# Reading a minibinder interface, one side chain at a time

Our target is a NUDIX hydrolase from a Flavobacteriales bacterium.

Here is its sequence: MSQKYKVYINNQLKVVGENWKFFKSKYLLVKAAGGIVYNANNELLMIYRNNKWDLPKGKIEKGETPKQCALREVEEETGVKKLKILDNVCEKTYHTYKENGKDILKKTYWYRMYTDWNGHLTPQSNEGINIACWVNKSNQKEKIANSFNNIKDLFVNETV

And here is the 84-residue minibinder we start from: DPLFDAYQLLRGYMTPEEDNRAQSLLPDLMAVEQKAREENGESGEFNPAQRAKAERLTKGITAILTVVALAVASGTRKRRPSSR

Backbone model:
Amino acid sequence: MSQKYKVYINNQLKVVGENWKFFKSKYLLVKAAGGIVYNANNELLMIYRNNKWDLPKGKIEKGETPKQCALREVEEETGVKKLKILDNVCEKTYHTYKENGKDILKKTYWYRMYTDWNGHLTPQSNEGINIACWVNKSNQKEKIANSFNNIKDLFVNETV
Amino acid sequence: DPLFDAYQLLRGYMTPEEDNRAQSLLPDLMAVEQKAREENGESGEFNPAQRAKAERLTKGITAILTVVALAVASGTRKRRPSSR
């Protein structure tokens, strides 16, 4: 039985199957975790950076589980409070990029989360523009359409 | 960008809802403006679709800024402390 992996290279889908170990060996693996976060009004937590809408996520630190990282990074990047993970099962995405001359394969663990906190979001300041906001249901499709394709995959099974 | 500058000045007086709405609209306006500069030559003039979107976004942002500015001028709002 073969497992297939969806990997985004230059934002384009590549499906890797039986040669997965060889494919991975070409890259430095970096693990990250993030959150698909909804509030009491069914609004989606999103960030804006580098001219794209994105979900909050960051690199897993030494000694940290993916779940611990997701909670920490979502709070750090957006200032959101009172996060609760809805399901121990996570979704995983893979994409590649170059950093400091190295080819990186990033594996991101995505956890669905909820909060009833309604305070001010405080996006983590970095180079470029960082915005964090709740996106209401009617605007979610448009914002997701202006995100990277690995982010779009997290919402592909959502219907009416 | 004068709209973004006005937002920065008034952000400290906004409710979470007002701040959230402004933050959700500003990047879309900046993206339309950037795309117009990239597509429409040296002038950066909007095509009709870009103009309609930019006008809608500007109207939404300006409405928020106007409500906040009036509340500040009337003395009904206090600036919240900066967070670190």

Every structure and binding outcome you will meet here is a model's prediction, and none is a measurement.

## 1. A31->H

We begin in the binder's second helix with A31->H, and this candidate scores about level with the starting design, which stays our reference, the best design so far. The alanine only brushes target Y48. Histidine also reaches target N51 and N146, but just as lightly, so the longer side chain adds no firm contact.

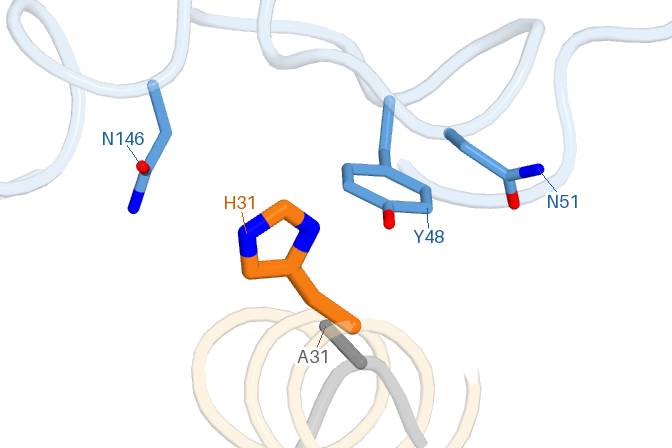
A31->H beside target Y48, N51 and N146, with the old side chain in gray, the new one in orange and target residues in blue. Throughout, dashed lines are the polar contacts of just the one model drawn; the description keeps to bonds found in a majority of the models.

## 2. R80->I

Now take R80->I, in the loop at the binder's tail. It scores much like the reference, and we keep the arginine. R80 lies against target H120 and hydrogen-bonds to it, whereas isoleucine hardly reaches it. Apparently that bond contributes little.

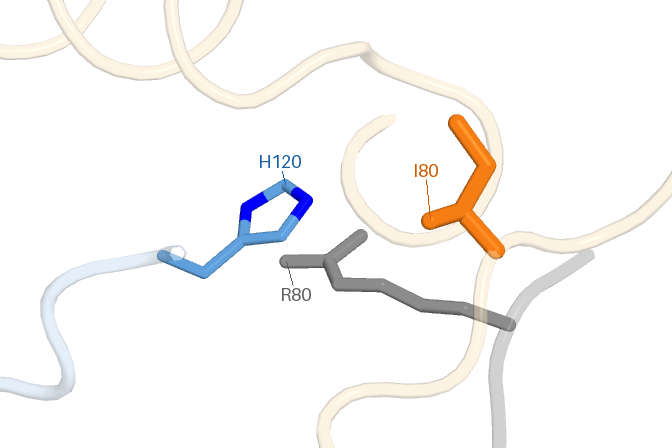
R80->I next to target H120.

## 3. Q23->H

Back in helix 2, Q23->H scores below the reference. The glutamine rests on target I131 and hydrogen-bonds to the backbone of target A132. With histidine, the binder cannot be placed reliably, so we have no new contacts to read. A rigid ring may be harder to accommodate here than a flexible chain.

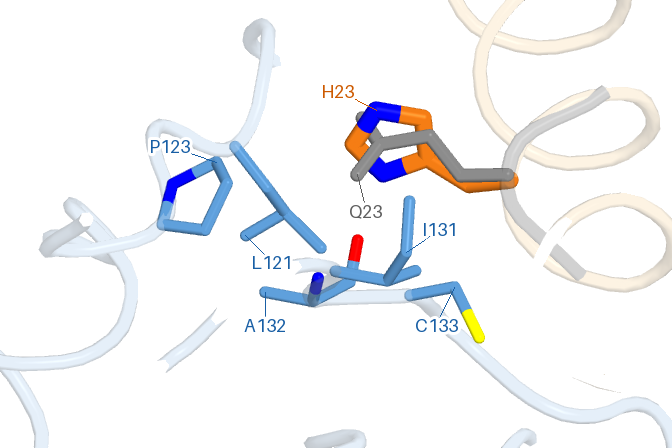
Q23->H among target L121, P123, I131, A132 and C133.

## 4. Q23->A

At the same position, Q23->A scores far above the reference and takes its place. Alanine gives up the hydrogen bond to target A132 but still sits against target I131. Now look at helix 1: binder F4 comes to rest on target N130 and I131, and binder Y7 on I131 too, while binder S24 leaves target C133. A plausible reading is that the short side chain lets both helices settle around the hydrophobic I131, and that this is worth more than the lost bond.

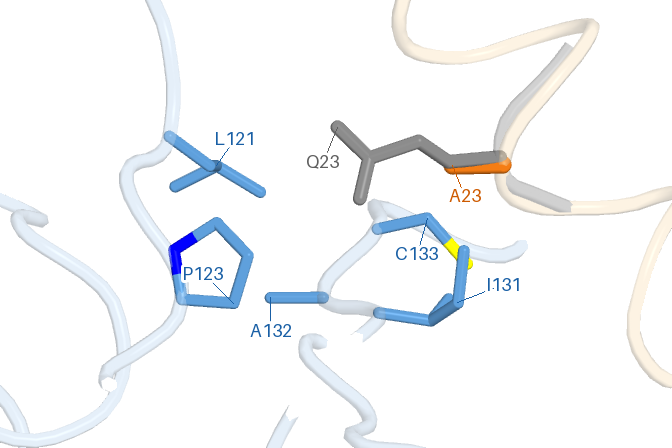
Q23->A among target L121, P123, I131, A132 and C133.

## 5. A23->S

What about A23->S? It scores below our new reference, so alanine stays. Both side chains lie against target I131, and the contacts do not explain the difference. Perhaps serine's hydroxyl sheds water beside this hydrophobic residue without finding a partner in return; serine is also less inclined to form a helix.

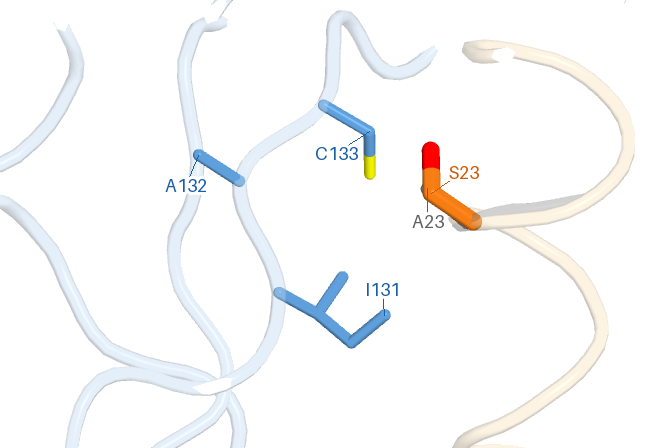
A23->S with target I131, A132 and C133.

## 6. F4->Y

Over in helix 1, F4->Y comes out roughly even with the reference, and we stay with phenylalanine. Either ring covers target N130 and I131. Tyrosine's hydroxyl makes no new bond to the target, which suggests that the shared ring provides the contact.

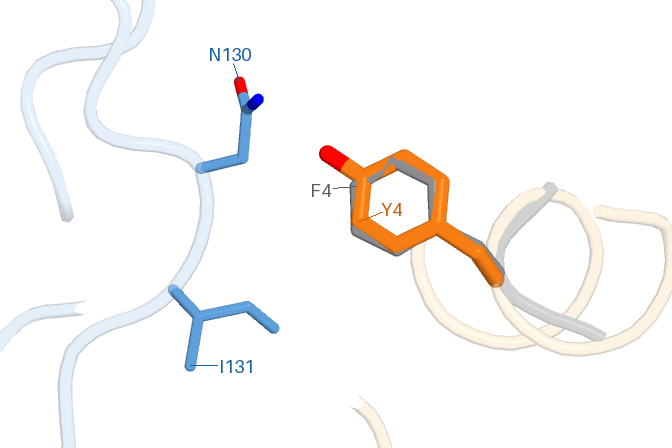
F4->Y beside target N130 and I131.

## 7. A23->I

The next candidate, A23->I, scores far below the reference. Isoleucine still meets target I131, and some contacts even appear: binder D19 leans on and hydrogen-bonds to target H120, and binder S24 returns to target C133. But binder F4 and Y7 lose their packing around target I131. This largely reverses what we saw with alanine, as though a bulky residue, even a hydrophobic one, props helix 1 away from the target.

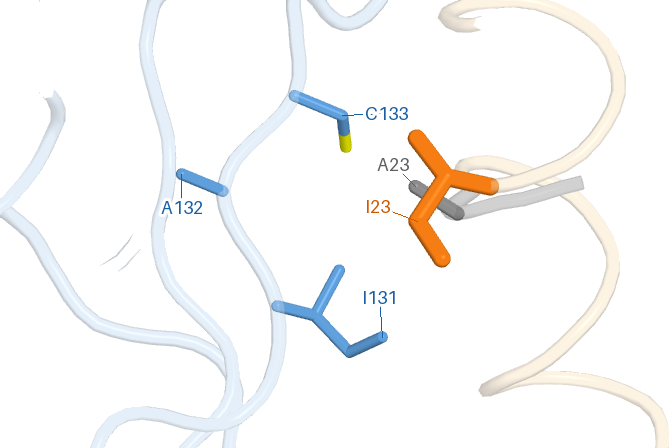
A23->I with target I131, A132 and C133.

## 8. D19->I

One turn earlier in helix 2, D19->I scores far below the reference. The aspartate only grazes target H120 and L121. Isoleucine presses on H120, yet binder F4 loses target N130 and binder Y7 loses target I131. The branched side chain may be making its own contact at the expense of how the whole binder sits.

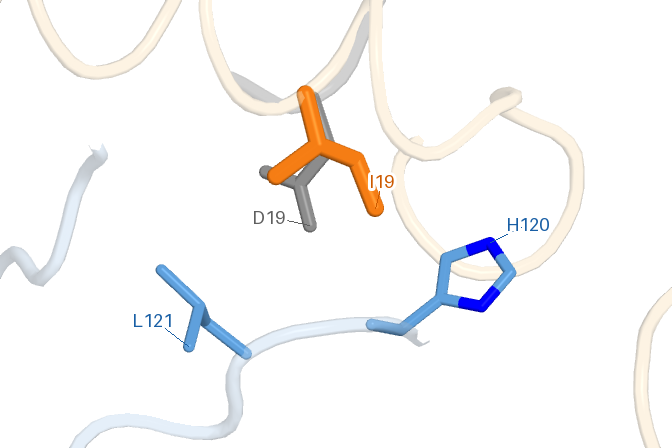
D19->I near target H120 and L121.

## 9. S83->Q

Out in the tail, S83->Q makes no real difference, and the reference stands. Serine has a faint contact with target T122, and glutamine holds no lasting contact at all. There seems to be little at stake here.

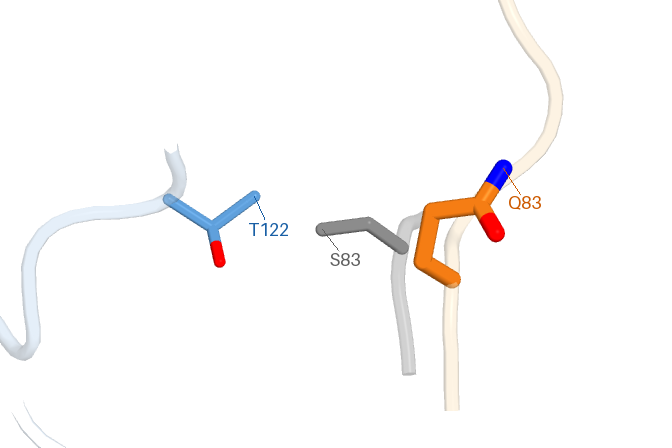
S83->Q near target T122.

## 10. N20->L

With N20->L, in helix 2, the candidate scores far below the reference. Asparagine nestles against target C133 and W134 and hydrogen-bonds to the W134 backbone. Leucine is similar in size, but its side chain cannot make that bond, and the prediction yields no trustworthy arrangement of the complex. That points to the amide as an anchor, though we cannot see what leucine does instead.

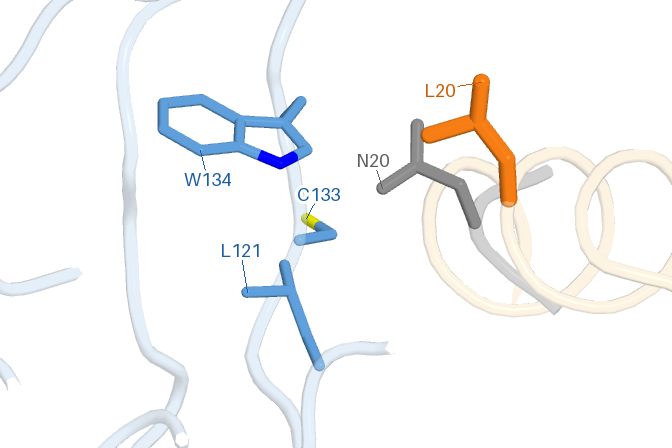
N20->L with target L121, C133 and W134.

## 11. R11->A

In helix 1, R11->A scores below the reference. Arginine donates a hydrogen bond to the backbone of target L121, while alanine has no stable contact with the target. Notice that binder F4 and Y7 also lose their packing around target I131. So the arginine probably helps to hold its whole helix in position.

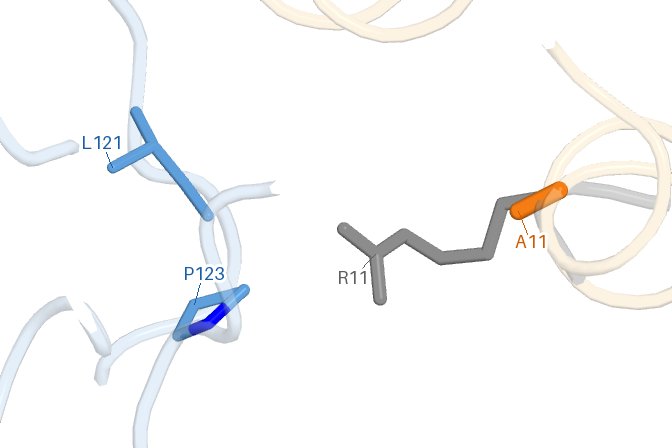
R11->A beside target L121 and P123.

## 12. P27->G

Further along helix 2, P27->G scores above the reference, and we carry it forward. Proline lies against target Y48, W53 and I131, which glycine merely skims. The gains are among its binder neighbours: L26 meets target I131, the A31 backbone hydrogen-bonds to target Y48, and S24 now bonds to target K143 through its side chain instead of its backbone. Binder Y7, meanwhile, loses its packing on I131.

Glycine is usually a poor helix former, so why might it help? Removing the proline ring frees space and restores a backbone NH, and either could let this stretch fit the target more closely.

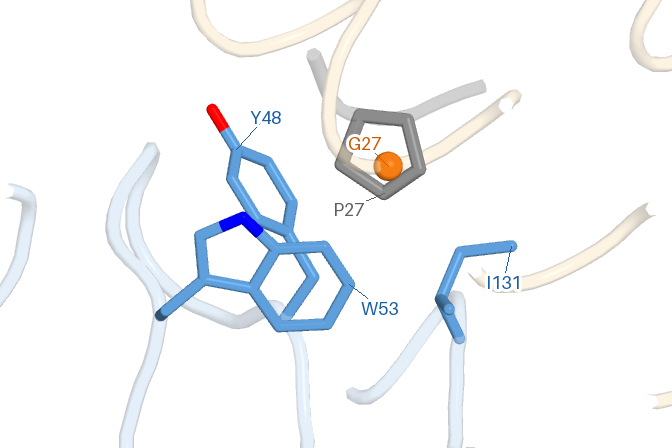
P27->G facing target Y48, W53 and I131.

## 13. A23->G

On that background, A23->G scores about the same as the reference, so we keep alanine. Its packing on target I131 gives way to glancing contacts with target W53 and I131. The methyl group looks dispensable, which fits the idea that position 23 mainly needs to stay out of the way.

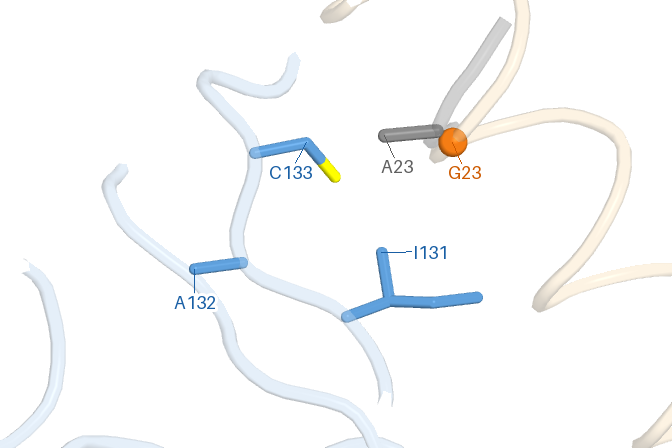
A23->G with target I131, A132 and C133.

## 14. Y7->A

Y7->A, in helix 1, scores on a par with the reference and is not carried forward. By now the tyrosine only brushes target I131, and alanine makes no persistent contact. Binder A23 and L26 lose their packing on I131, while binder D19 gains some on target H120. In this design, the ring appears optional.

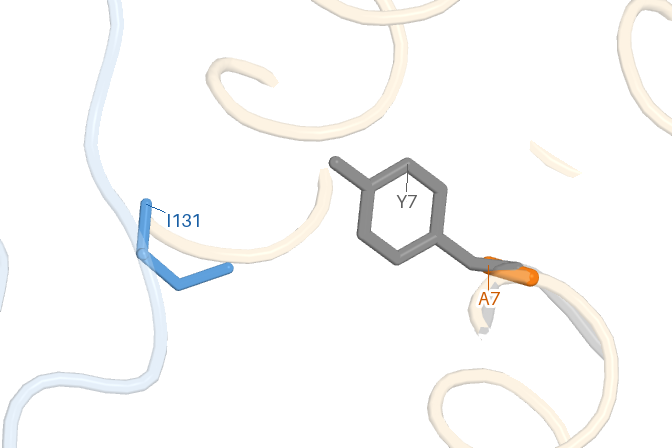
Y7->A near target I131.

## 15. G27->F

We return to helix 2 for G27->F, which scores far below the reference. Where glycine made only light contacts, phenylalanine presses against target Y48, W53 and K143. That sounds attractive, but binder S24 loses its hydrogen bond to K143, binder D28 loses its bond to W53, and binder A23 comes off target I131. The ring seems to act as a wedge, separating its neighbours from their partners.

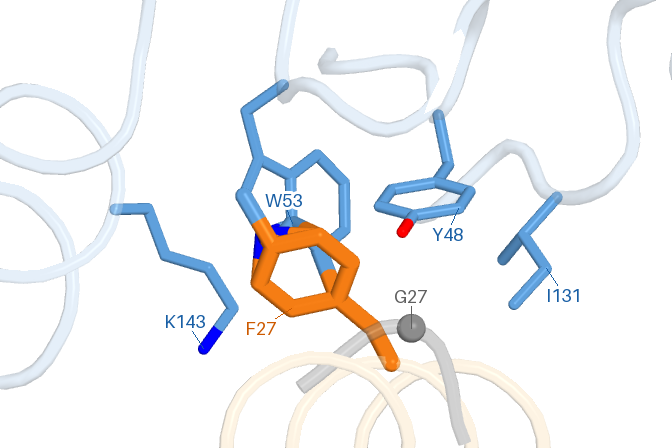
G27->F facing target Y48, W53, I131 and K143.

## 16. N20->F

Next comes N20->F, and it scores far below the reference. We give up the asparagine that fits against target C133 and W134 and bonds to the W134 backbone, and no dependable placement of the binder emerges. Hydrophobic replacements of quite different sizes have now fared alike, strengthening the case for that hydrogen bond.

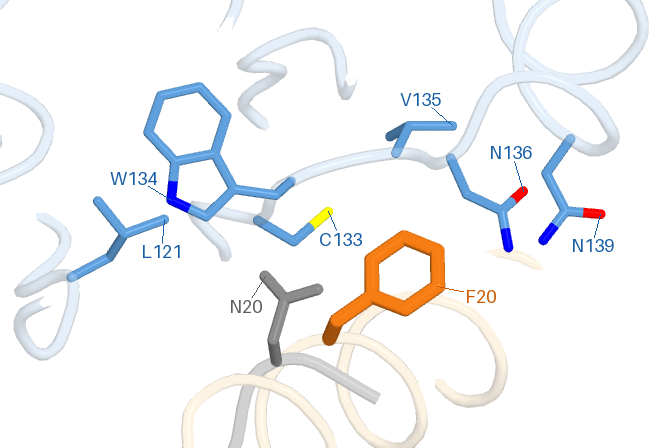
N20->F among target L121, C133, W134, V135, N136 and N139.

## 17. P16->K

At the start of helix 2, P16->K scores above the reference and replaces it. Proline rests on target G119 and H120. Lysine keeps those contacts and extends along the same loop to target N118, lying against it and hydrogen-bonding to both its side chain and its backbone. Binder A23 loses its packing on target I131. The benefit could come from the bonds, the added packing or the removal of proline.

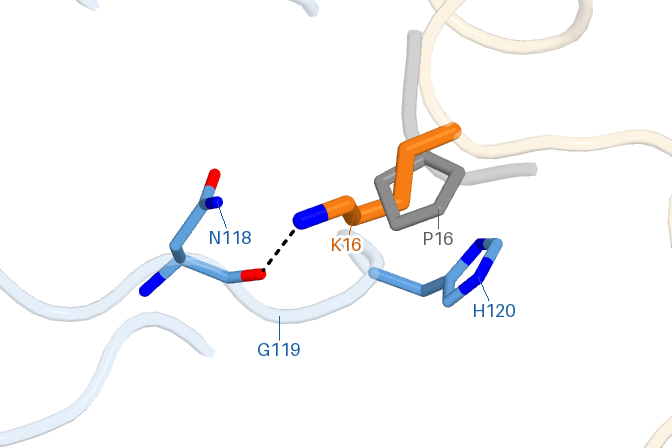
P16->K alongside target N118, G119 and H120.

## 18. K16->L

Staying at that position, K16->L scores about level with the reference, so lysine remains. Leucine covers the same target residues, N118, G119 and H120, without the hydrogen bonds. Those bonds therefore look unnecessary. What lysine and leucine share, reaching N118 and replacing proline, is the likelier source of the gain.

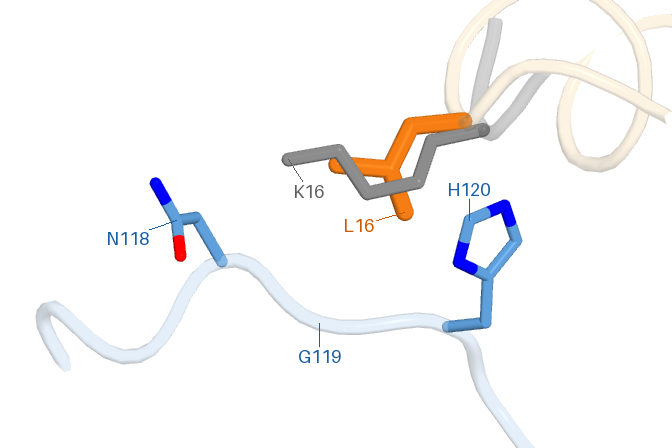
K16->L alongside target N118, G119 and H120.

## The best design and what this target wants

Our best design is candidate 17, which carries Q23->A, P27->G and P16->K. It scores far above the start, and its interface is predicted with confidence.

Here is its sequence: DPLFDAYQLLRGYMTKEEDNRAASLLGDLMAVEQKAREENGESGEFNPAQRAKAERLTKGITAILTVVALAVASGTRKRRPSSR

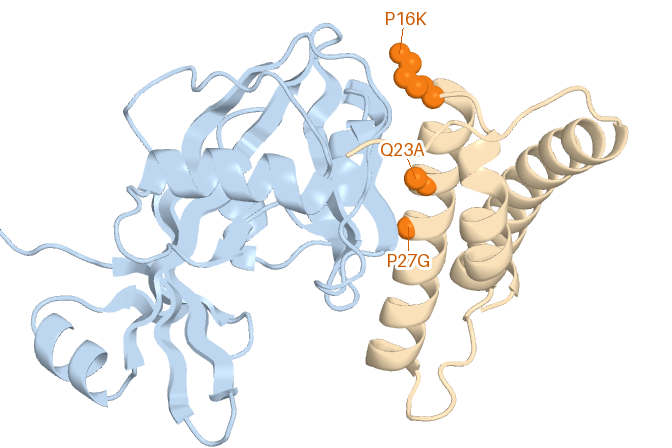
The final complex, with the target in pale blue, the binder in pale orange and side chains that differ from the start as orange spheres.

So what do the predictions favor? Helix 2 carries most of the interface. At binder position 16, they favor a side chain that reaches target N118, and lysine or leucine will do. At 20, they favor asparagine, bonded to the backbone of target W134. At 23 and 27, they favor leaving room: alanine or glycine at 23, beside target I131, and glycine at 27, opposite target Y48 and W53. From helix 1, they favor R11 bonded to the backbone of target L121, and accept phenylalanine or tyrosine at 4.

Around this core, binder L26 rests on target I131, the backbones of binder M30 and A31 bond to target Y48, and binder S24 and D28 bond to target K143 and W53, respectively. Salt bridges join binder D28, E38 and K53 to target K143, K52 and E142, in that order. No candidate isolates these contacts, so their individual worth remains open.

The predictions disfavor bulk or serine at 23, phenylalanine at 27, isoleucine at 19, hydrophobic replacements for N20 and trimming R11 to alanine, while the changes in the tail hardly register. Above all, they favor side chains that let their neighbours reach the target, even when that means making less contact themselves.